# Mutating a minibinder against a MerR family regulator

The target is a MerR family transcriptional regulator from Eubacteriales, possibly a single domain of it.

Target sequence: MEDIISMKKLSEQTGIKADTILYYEKIGILPRIERNNRGHRVYELKHKTRLDSIICLKKAGMSLEEIKKYLKLTISERNQMLSDHKKKLEEQMKEVQRIIEIKLKSTQN

Starting binder sequence: SKEEEVEELKENLREAIEIVRALKKSGVNESVVKLYIFFVFLEAFLTYEQLQDSGYSEEVVELFQELLREVN

Backbone model:
Amino acid sequence: MEDIISMKKLSEQTGIKADTILYYEKIGILPRIERNNRGHRVYELKHKTRLDSIICLKKAGMSLEEIKKYLKLTISERNQMLSDHKKKLEEQMKEVQRIIEIKLKSTQN
Amino acid sequence: SKEEEVEELKENLREAIEIVRALKKSGVNESVVKLYIFFVFLEAFLTYEQLQDSGYSEEVVELFQELLREVN
Repeated sequence: MEDIISMKKLSEQTGIKADTILYYEKIGILPRIERNNRGHRVYELKHKTRLDSIICLKKAGMSLEEIKKYLKLTISERNQMLSDHKKKLEEQMKEVQRIIEIKLKSTQN
Repeated sequence: SKEEEVEELKENLREAIEIVRALKKSGVNESVVKLYIFFVFLEAFLTYEQLQDSGYSEEVVELFQELLREVN
């Protein structure tokens, strides 16, 4: 199994530009990355997993500062933070759920 | 099992993507579709975070990205 990922492969697999990956290391979103004997950064699957999560959270409207805080939280605290975000959307979601029910009934008919 | 929960999560995400596409075809307001996407994503992401001990699932991540791509 591939345990080591180059910067090029990581960038290709995540769709994140290399400069952005380096920035994430600088600001602590990724940990300090180890280097091989030739000085090249050595990434692992856990780093790809974290980047994939960050992409999703950004697309869902979280700022980098919110994501940085999120990544330092326990699982329970993360669940609470996400649940708080959902609660802010809940009133608007009541209208959305009604629209969905009407539109899906319409297409089935 | 955790594997069954991951498979259920994948099925729920596939259904959500189809619902989003159906809503768009029906002319539902873009802001309303976006709210649905974010709500479904947050719910699914919470579930996935709780399942991380079962192992990374590349397909789940790809489904998250496919869902969120519908925002624009």

All structures and binding outcomes here are computer predictions, and none has been measured.

1. What does L35I do to the starting binder, our first parent sequence? Leu35, in the binder's second helix, packs against the target's Leu89, Gln92 and Val96. Predicted binding is stronger, so this mutant becomes the parent sequence. Ile35 keeps Gln92 and Val96 and trades Leu89 for Met93, while the binder's Phe39 picks up Leu89. Moving the side chain's branch point probably lets the two residues share this nonpolar surface more snugly.

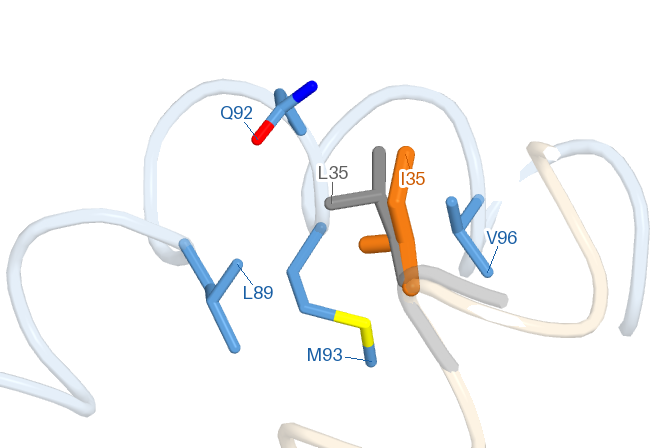
L35I beside the target's Leu89, Gln92, Met93 and Val96, with the old side chain gray, the new one orange and target residues blue. Throughout, dashed lines are the polar contacts of just the one model drawn; the text goes by what most predictions agree on, which may be fewer bonds.

2. How does the binder respond to F39A with Q65E? Phe39 lies against the target's Lys86, Leu89, Glu90 and Met93, while Gln65, in the third helix, only grazes Asp52 and Cys56. The pair is predicted to be very harmful and is dropped. The mutant has no reliable bound position. Alanine may leave the ring's patch uncovered, and glutamate may be repelled by Asp52.

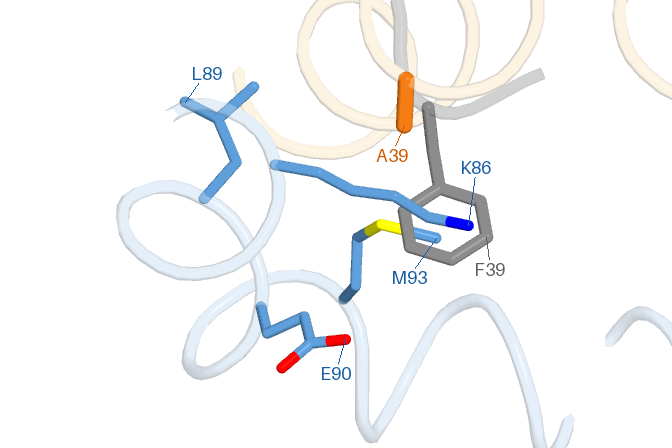
F39A with the target's Lys86, Leu89, Glu90 and Met93.

3. What happens with F41W and L42M? In the second helix, Phe41 touches the target's Cys56, Leu57 and Ala60, and Leu42 touches His85 and Lys86. This mutant is predicted to bind worse, so the parent sequence stays. Trp41 loses Ala60, and Met42 swaps Lys86 for Leu82. Both side chains remain hydrophobic, which suggests a problem of shape at one or both sites.

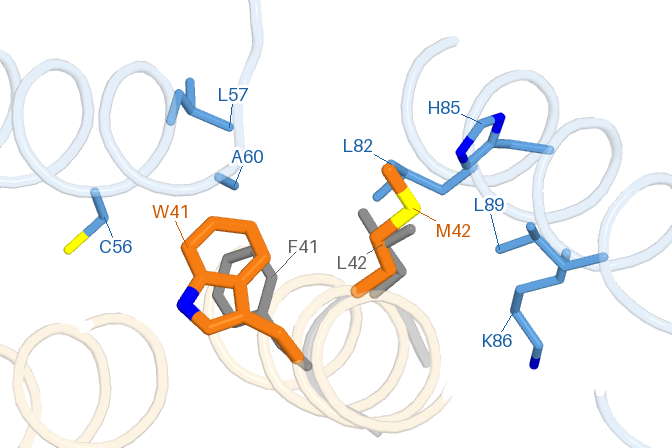
F41W and L42M near the target's Cys56, Leu57, Ala60, Leu82, His85 and Lys86.

4. What about E43H with Q65E? Glu43 just brushes the target's Lys86, and Gln65 has similarly faint contact with Asp52 and Cys56. Predicted affinity is far lower, and neither mutation is kept. No convincing complex emerges. Charge is a possible cause, since the binder loses an acid near a lysine and gains one near an aspartate.

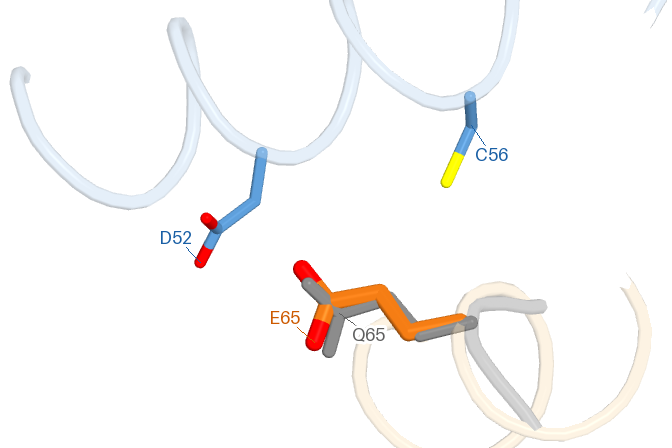
Q65E overlaid on the parent's pose, near the target's Asp52 and Cys56.

5. How do V28W and L42R fare? Val28, in the loop before the second helix, rests on the target's Ile99 and Lys103, and Leu42 rests on His85 and Lys86. Predicted affinity decreases sharply, and the mutant is set aside. Its placement on the target is uncertain. Tryptophan could crowd the loop, or arginine could bring unwelcome positive charge beside Lys86.

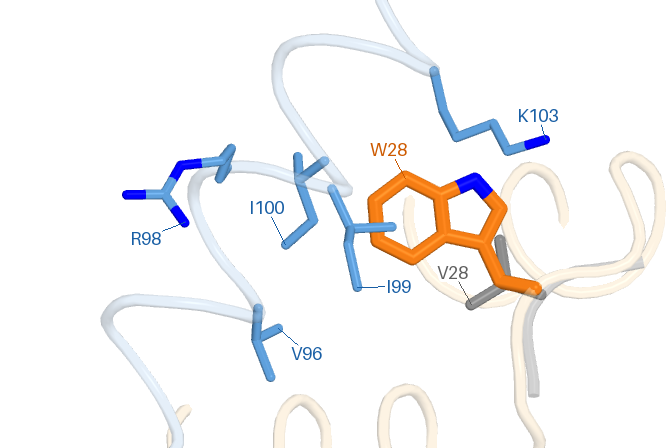
V28W overlaid on the parent's pose, near the target's Val96, Ile99, Ile100 and Lys103.

6. What follows from L23I and E49M? Leu23, in the first helix, touches the target's Ile100. Glu49, in the second, forms a hydrogen bond with Tyr70 and a salt bridge with Arg78. The mutant is predicted to bind much worse and is discarded. It has no dependable pose. Methionine cannot replace glutamate's polar bonds, a plausible cause, although L23I may contribute.

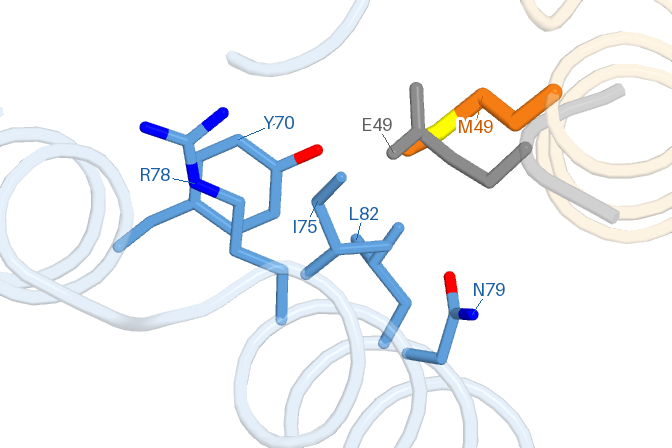
E49M with the target's Tyr70, Arg78 and Leu82.

7. What is the effect of F39M with L42V? Phe39 covers the target's Lys86, Leu89, Glu90 and Met93, and Leu42 meets His85 and Lys86. Predicted binding is much weaker, leaving the parent sequence in place. The binder cannot be placed with confidence. Losing a ring and shortening a side chain one turn away may leave too little packing along this target helix.

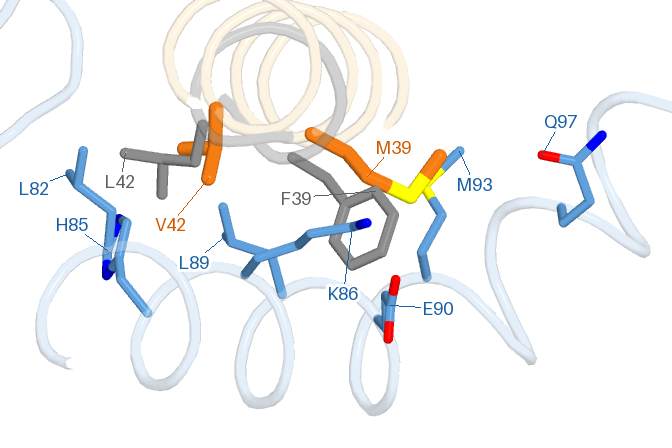
F39M and L42V near the target's His85, Lys86, Leu89, Glu90 and Met93.

8. What does L46F do on its own? Leu46, in the second helix, sits against the target's Asn79 and Leu82. The mutation is predicted to be harmful and is not kept. Phe46 has the same partners, but the binder's Leu42 loses Lys86 and its Glu58 loses Leu45. The ring seems to disturb packing elsewhere without reaching anything new.

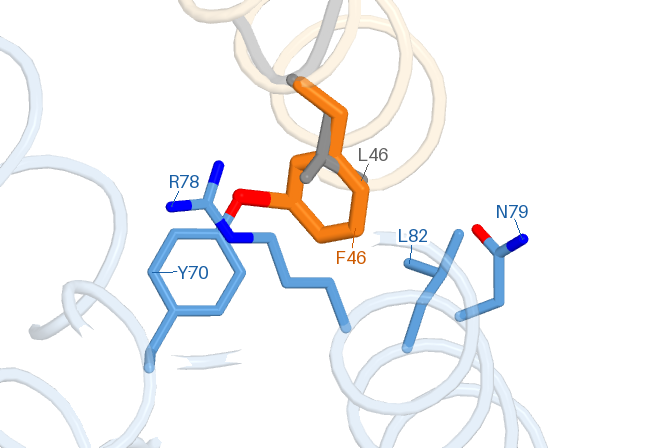
L46F near the target's Asn79 and Leu82, with the old binder overlaid on the new pose.

9. How does F41L combine with Y56N? Phe41 contacts the target's Cys56, Leu57 and Ala60. The binder's Tyr56, in the loop after the second helix, packs against and hydrogen-bonds to the target's Thr49. Predicted affinity is much lower, so both mutations are dropped. No trustworthy pose is found. Two aromatic rings go at once, and either smaller replacement may fall short of its partners.

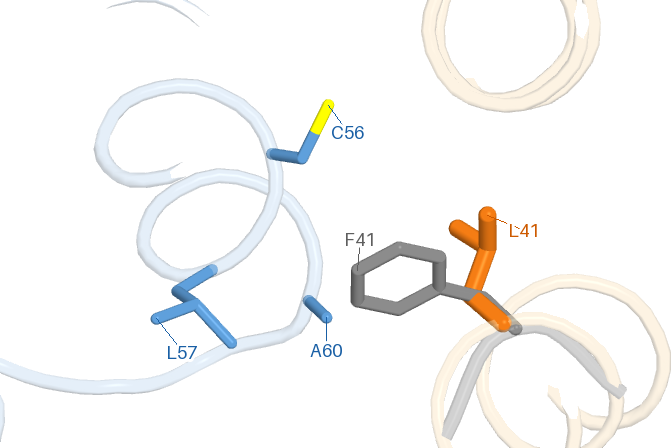
F41L overlaid on the parent's pose, with the target's Cys56, Leu57 and Ala60.

10. What comes of E30P and F45W? Glu30, at the start of the second helix, has no lasting target contact, while Phe45 nestles among the target's Ser53, Leu57, Tyr70 and Leu82. Predicted affinity increases greatly, and this mutant is the new parent sequence. Trp45 adds packing with Cys56 and a hydrogen bond to Tyr70, which suits a large ring bearing an NH group. The binder's Tyr56 and Glu58 also gain polar bonds. Pro30 stays clear of the target but may steady the helix start, so the credit cannot be divided.

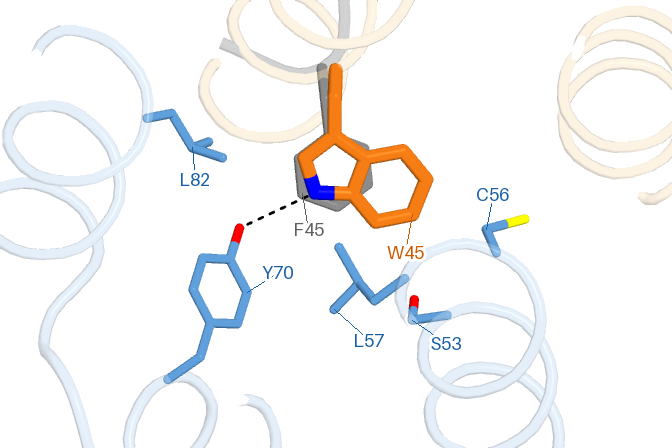
F45W among the target's Ser53, Cys56, Leu57, Tyr70 and Leu82.

11. What happens with L42F and Q65I? Leu42 touches the target's His85 and Lys86, and Gln65 now leans on Ile55. The mutant is predicted to bind better and becomes the parent sequence. Phe42 keeps both partners and adds Ala60 and Leu82, whereas Ile65 only skims Cys56. The ring probably fills space between two target helices, though its effect is not isolated.

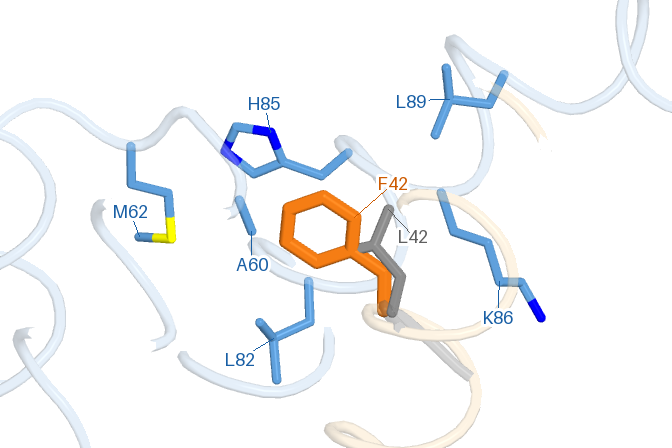
L42F near the target's Ala60, Leu82, His85 and Lys86.

12. What do F39K and R69D change? Phe39 still spans the target's Lys86, Leu89, Glu90 and Met93, and Arg69, in the third helix, has no regular partner. Predicted binding is about the same, and the parent sequence stays. Lys39 keeps only Glu90 and Met93, but the binder's Phe38 and Phe42 take over Leu89, and Asp69 forms a salt bridge with the target's Lys59. Gains and losses may cancel.

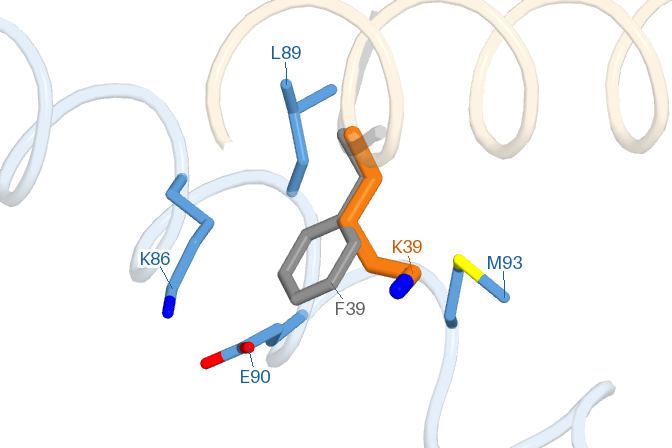
F39K with the target's Lys86, Leu89, Glu90 and Met93.

13. How does S54G fare? Ser54 lies in the loop after the second helix and makes no consistent target contact. The mutation is predicted to be harmless, but with no gain it is not carried forward. Gly54 also stays away from the target, which probably explains the unchanged outcome.

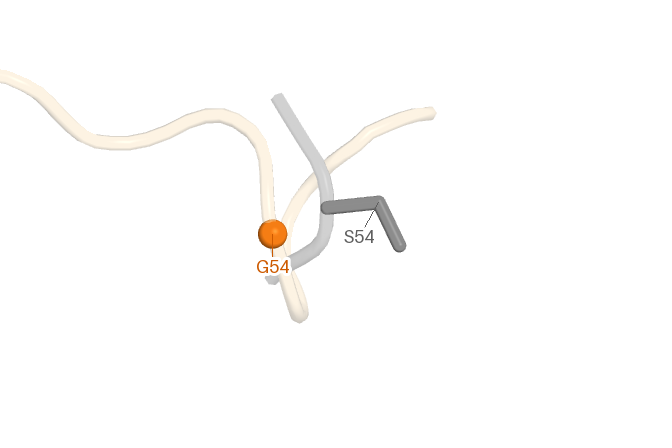
S54G, with no target residue close enough to draw.

14. What does F41W do alone? Phe41 packs against the target's Cys56, Leu57 and Ala60. Predicted affinity decreases, so phenylalanine stays. Trp41 loses Leu57, and the binder's Leu68 loses Cys56. The larger ring apparently fits this site less well, which may also account for some of the loss in mutant 3.

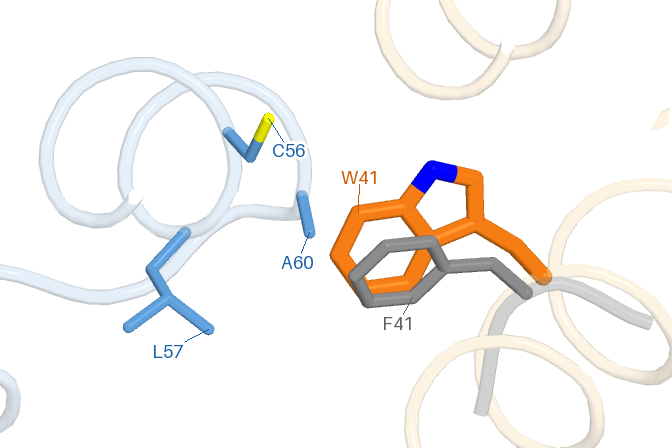
F41W beside the target's Cys56, Leu57 and Ala60.

15. What about F39Y? The Phe39 ring lies over the target's Lys86, Leu89, Glu90 and Met93. Predicted affinity is essentially unchanged, and the parent sequence is retained. Tyr39 keeps all the same partners, so the added hydroxyl seems to be accommodated without offering anything useful.

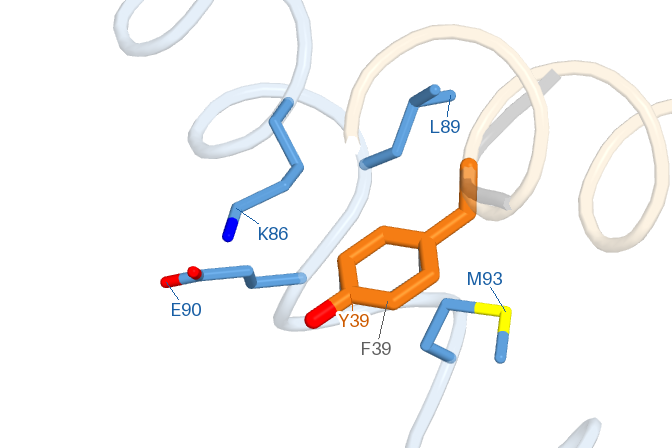
F39Y with the target's Lys86, Leu89, Glu90 and Met93.

16. What results from F41N with E43Q? Phe41 meets the target's Cys56, Leu57 and Ala60, and Glu43 rests against Lys86. Predicted binding is far weaker, and the pair is dropped. Asn41 reaches only Ala60, and Gln43 hardly meets Lys86. A small polar residue probably suits the nonpolar patch poorly, and removing the charge beside Lys86 may add to the cost.

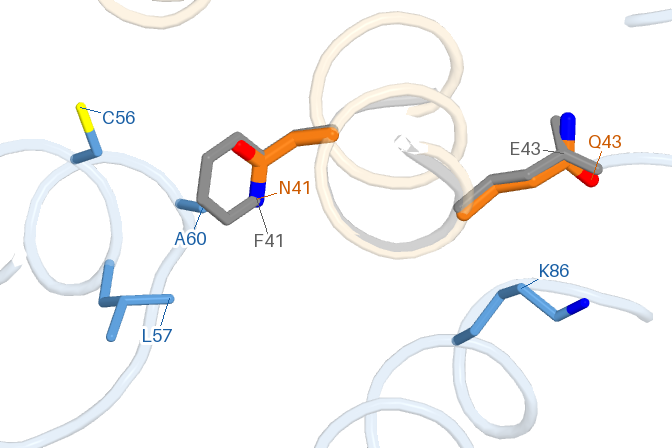
F41N and E43Q near the target's Cys56, Leu57, Ala60 and Lys86.

17. How do F38K and L46I fare together? Phe38, in the second helix, touches the target's Ala60, and Leu46 touches Asn79 and Leu82. The pair is predicted to be harmless but no help, so the parent sequence stands. Lys38 still reaches Ala60, and Ile46 keeps Leu82 while losing Asn79. Lysine's hydrocarbon stem may be enough for the modest contact at position 38.

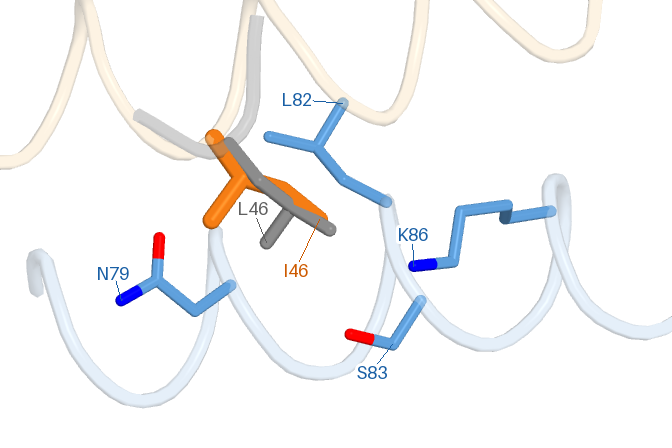
L46I near the target's Asn79, Leu82, Ser83 and Lys86.

18. What is the effect of A22P with L68R? Ala22, in the first helix, lightly touches the target's Leu104, while Leu68, in the third, packs against Cys56, Lys59 and Ala60. This mutant is predicted to bind far worse and is discarded. No well-defined complex results. Proline could break the first helix, and arginine would put a positive charge on a largely nonpolar patch beside Lys59.

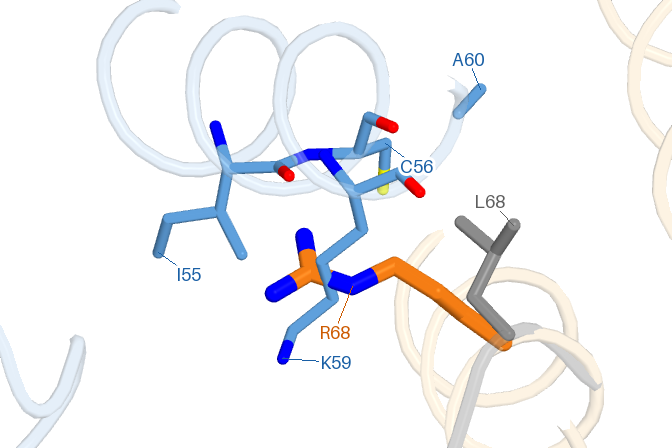
L68R overlaid on the parent's pose, near the target's Cys56, Lys59 and Ala60.

19. What happens when L46I is paired with V61L? Leu46 contacts the target's Asn79 and Leu82, and Val61, in the third helix, contacts Asp52. Predicted affinity is higher, and both mutations are kept. Ile46 packs against Leu82 and Ser83, Leu61 reaches Thr49, and the binder's Ile65 takes over Asp52. Since L46I brought no gain alongside F38K, the longer Leu61 may be responsible, but neither mutation is tested alone.

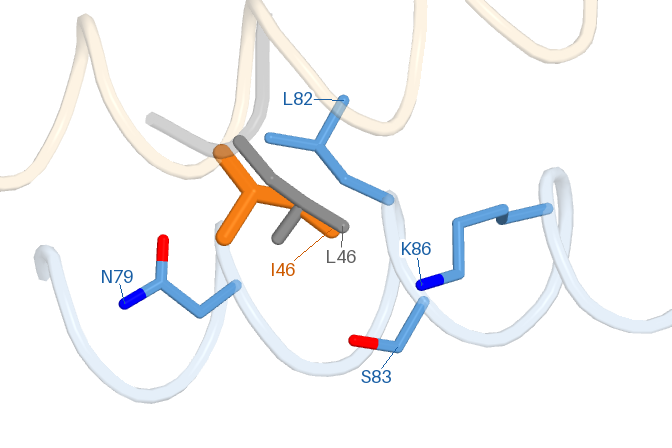
L46I beside the target's Asn79, Leu82, Ser83 and Lys86.

Mutant 19 is the best design overall. It carries E30P, L35I, L42F, F45W, L46I, V61L and Q65I, has a confidently modelled interface, and is predicted to bind far better than the starting binder.

Final binder sequence: SKEEEVEELKENLREAIEIVRALKKSGVNPSVVKIYIFFVFFEAWITYEQLQDSGYSEEVLELFIELLREVN

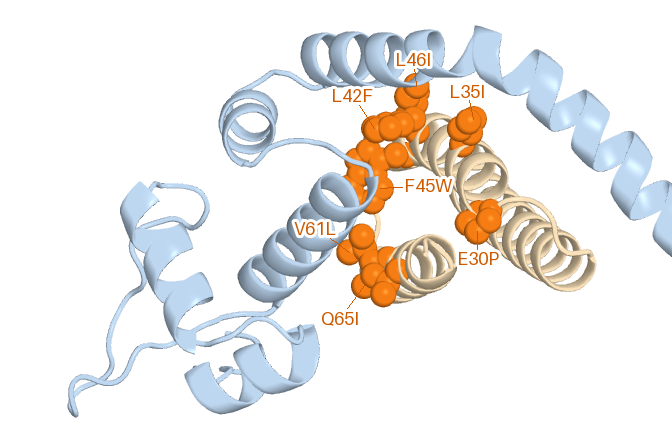
The final complex, with the target pale blue, the binder pale orange and the side chains that differ from the start as orange spheres.

For this target, the predictions favor an interface carried by the binder's second helix, with aromatic side chains matched to each site. Phe41 covers the target's Cys56, Leu57 and Ala60, Phe42 reaches from Ala60 to His85 and Lys86, and Trp45 packs against Leu57 and Leu82 while hydrogen-bonding to Tyr70. Position 39 takes phenylalanine or tyrosine, and tolerates lysine when paired with R69D. Branched aliphatic residues suit binder positions 35, 46, 61 and 68. The favored designs also keep Glu43 by the target's Lys86 and Glu49 by its Tyr70 and Arg78.

The predictions argue most directly against tryptophan at binder position 41 and phenylalanine at 46. With less certainty, because the mutations come in pairs, they also disfavor smaller residues at 41, alanine or methionine at 39, valine at 42, arginine at 42 or 68, tryptophan at 28, asparagine at 56, glutamate at 65, proline within the first helix, and losing the charge of Glu43 or Glu49.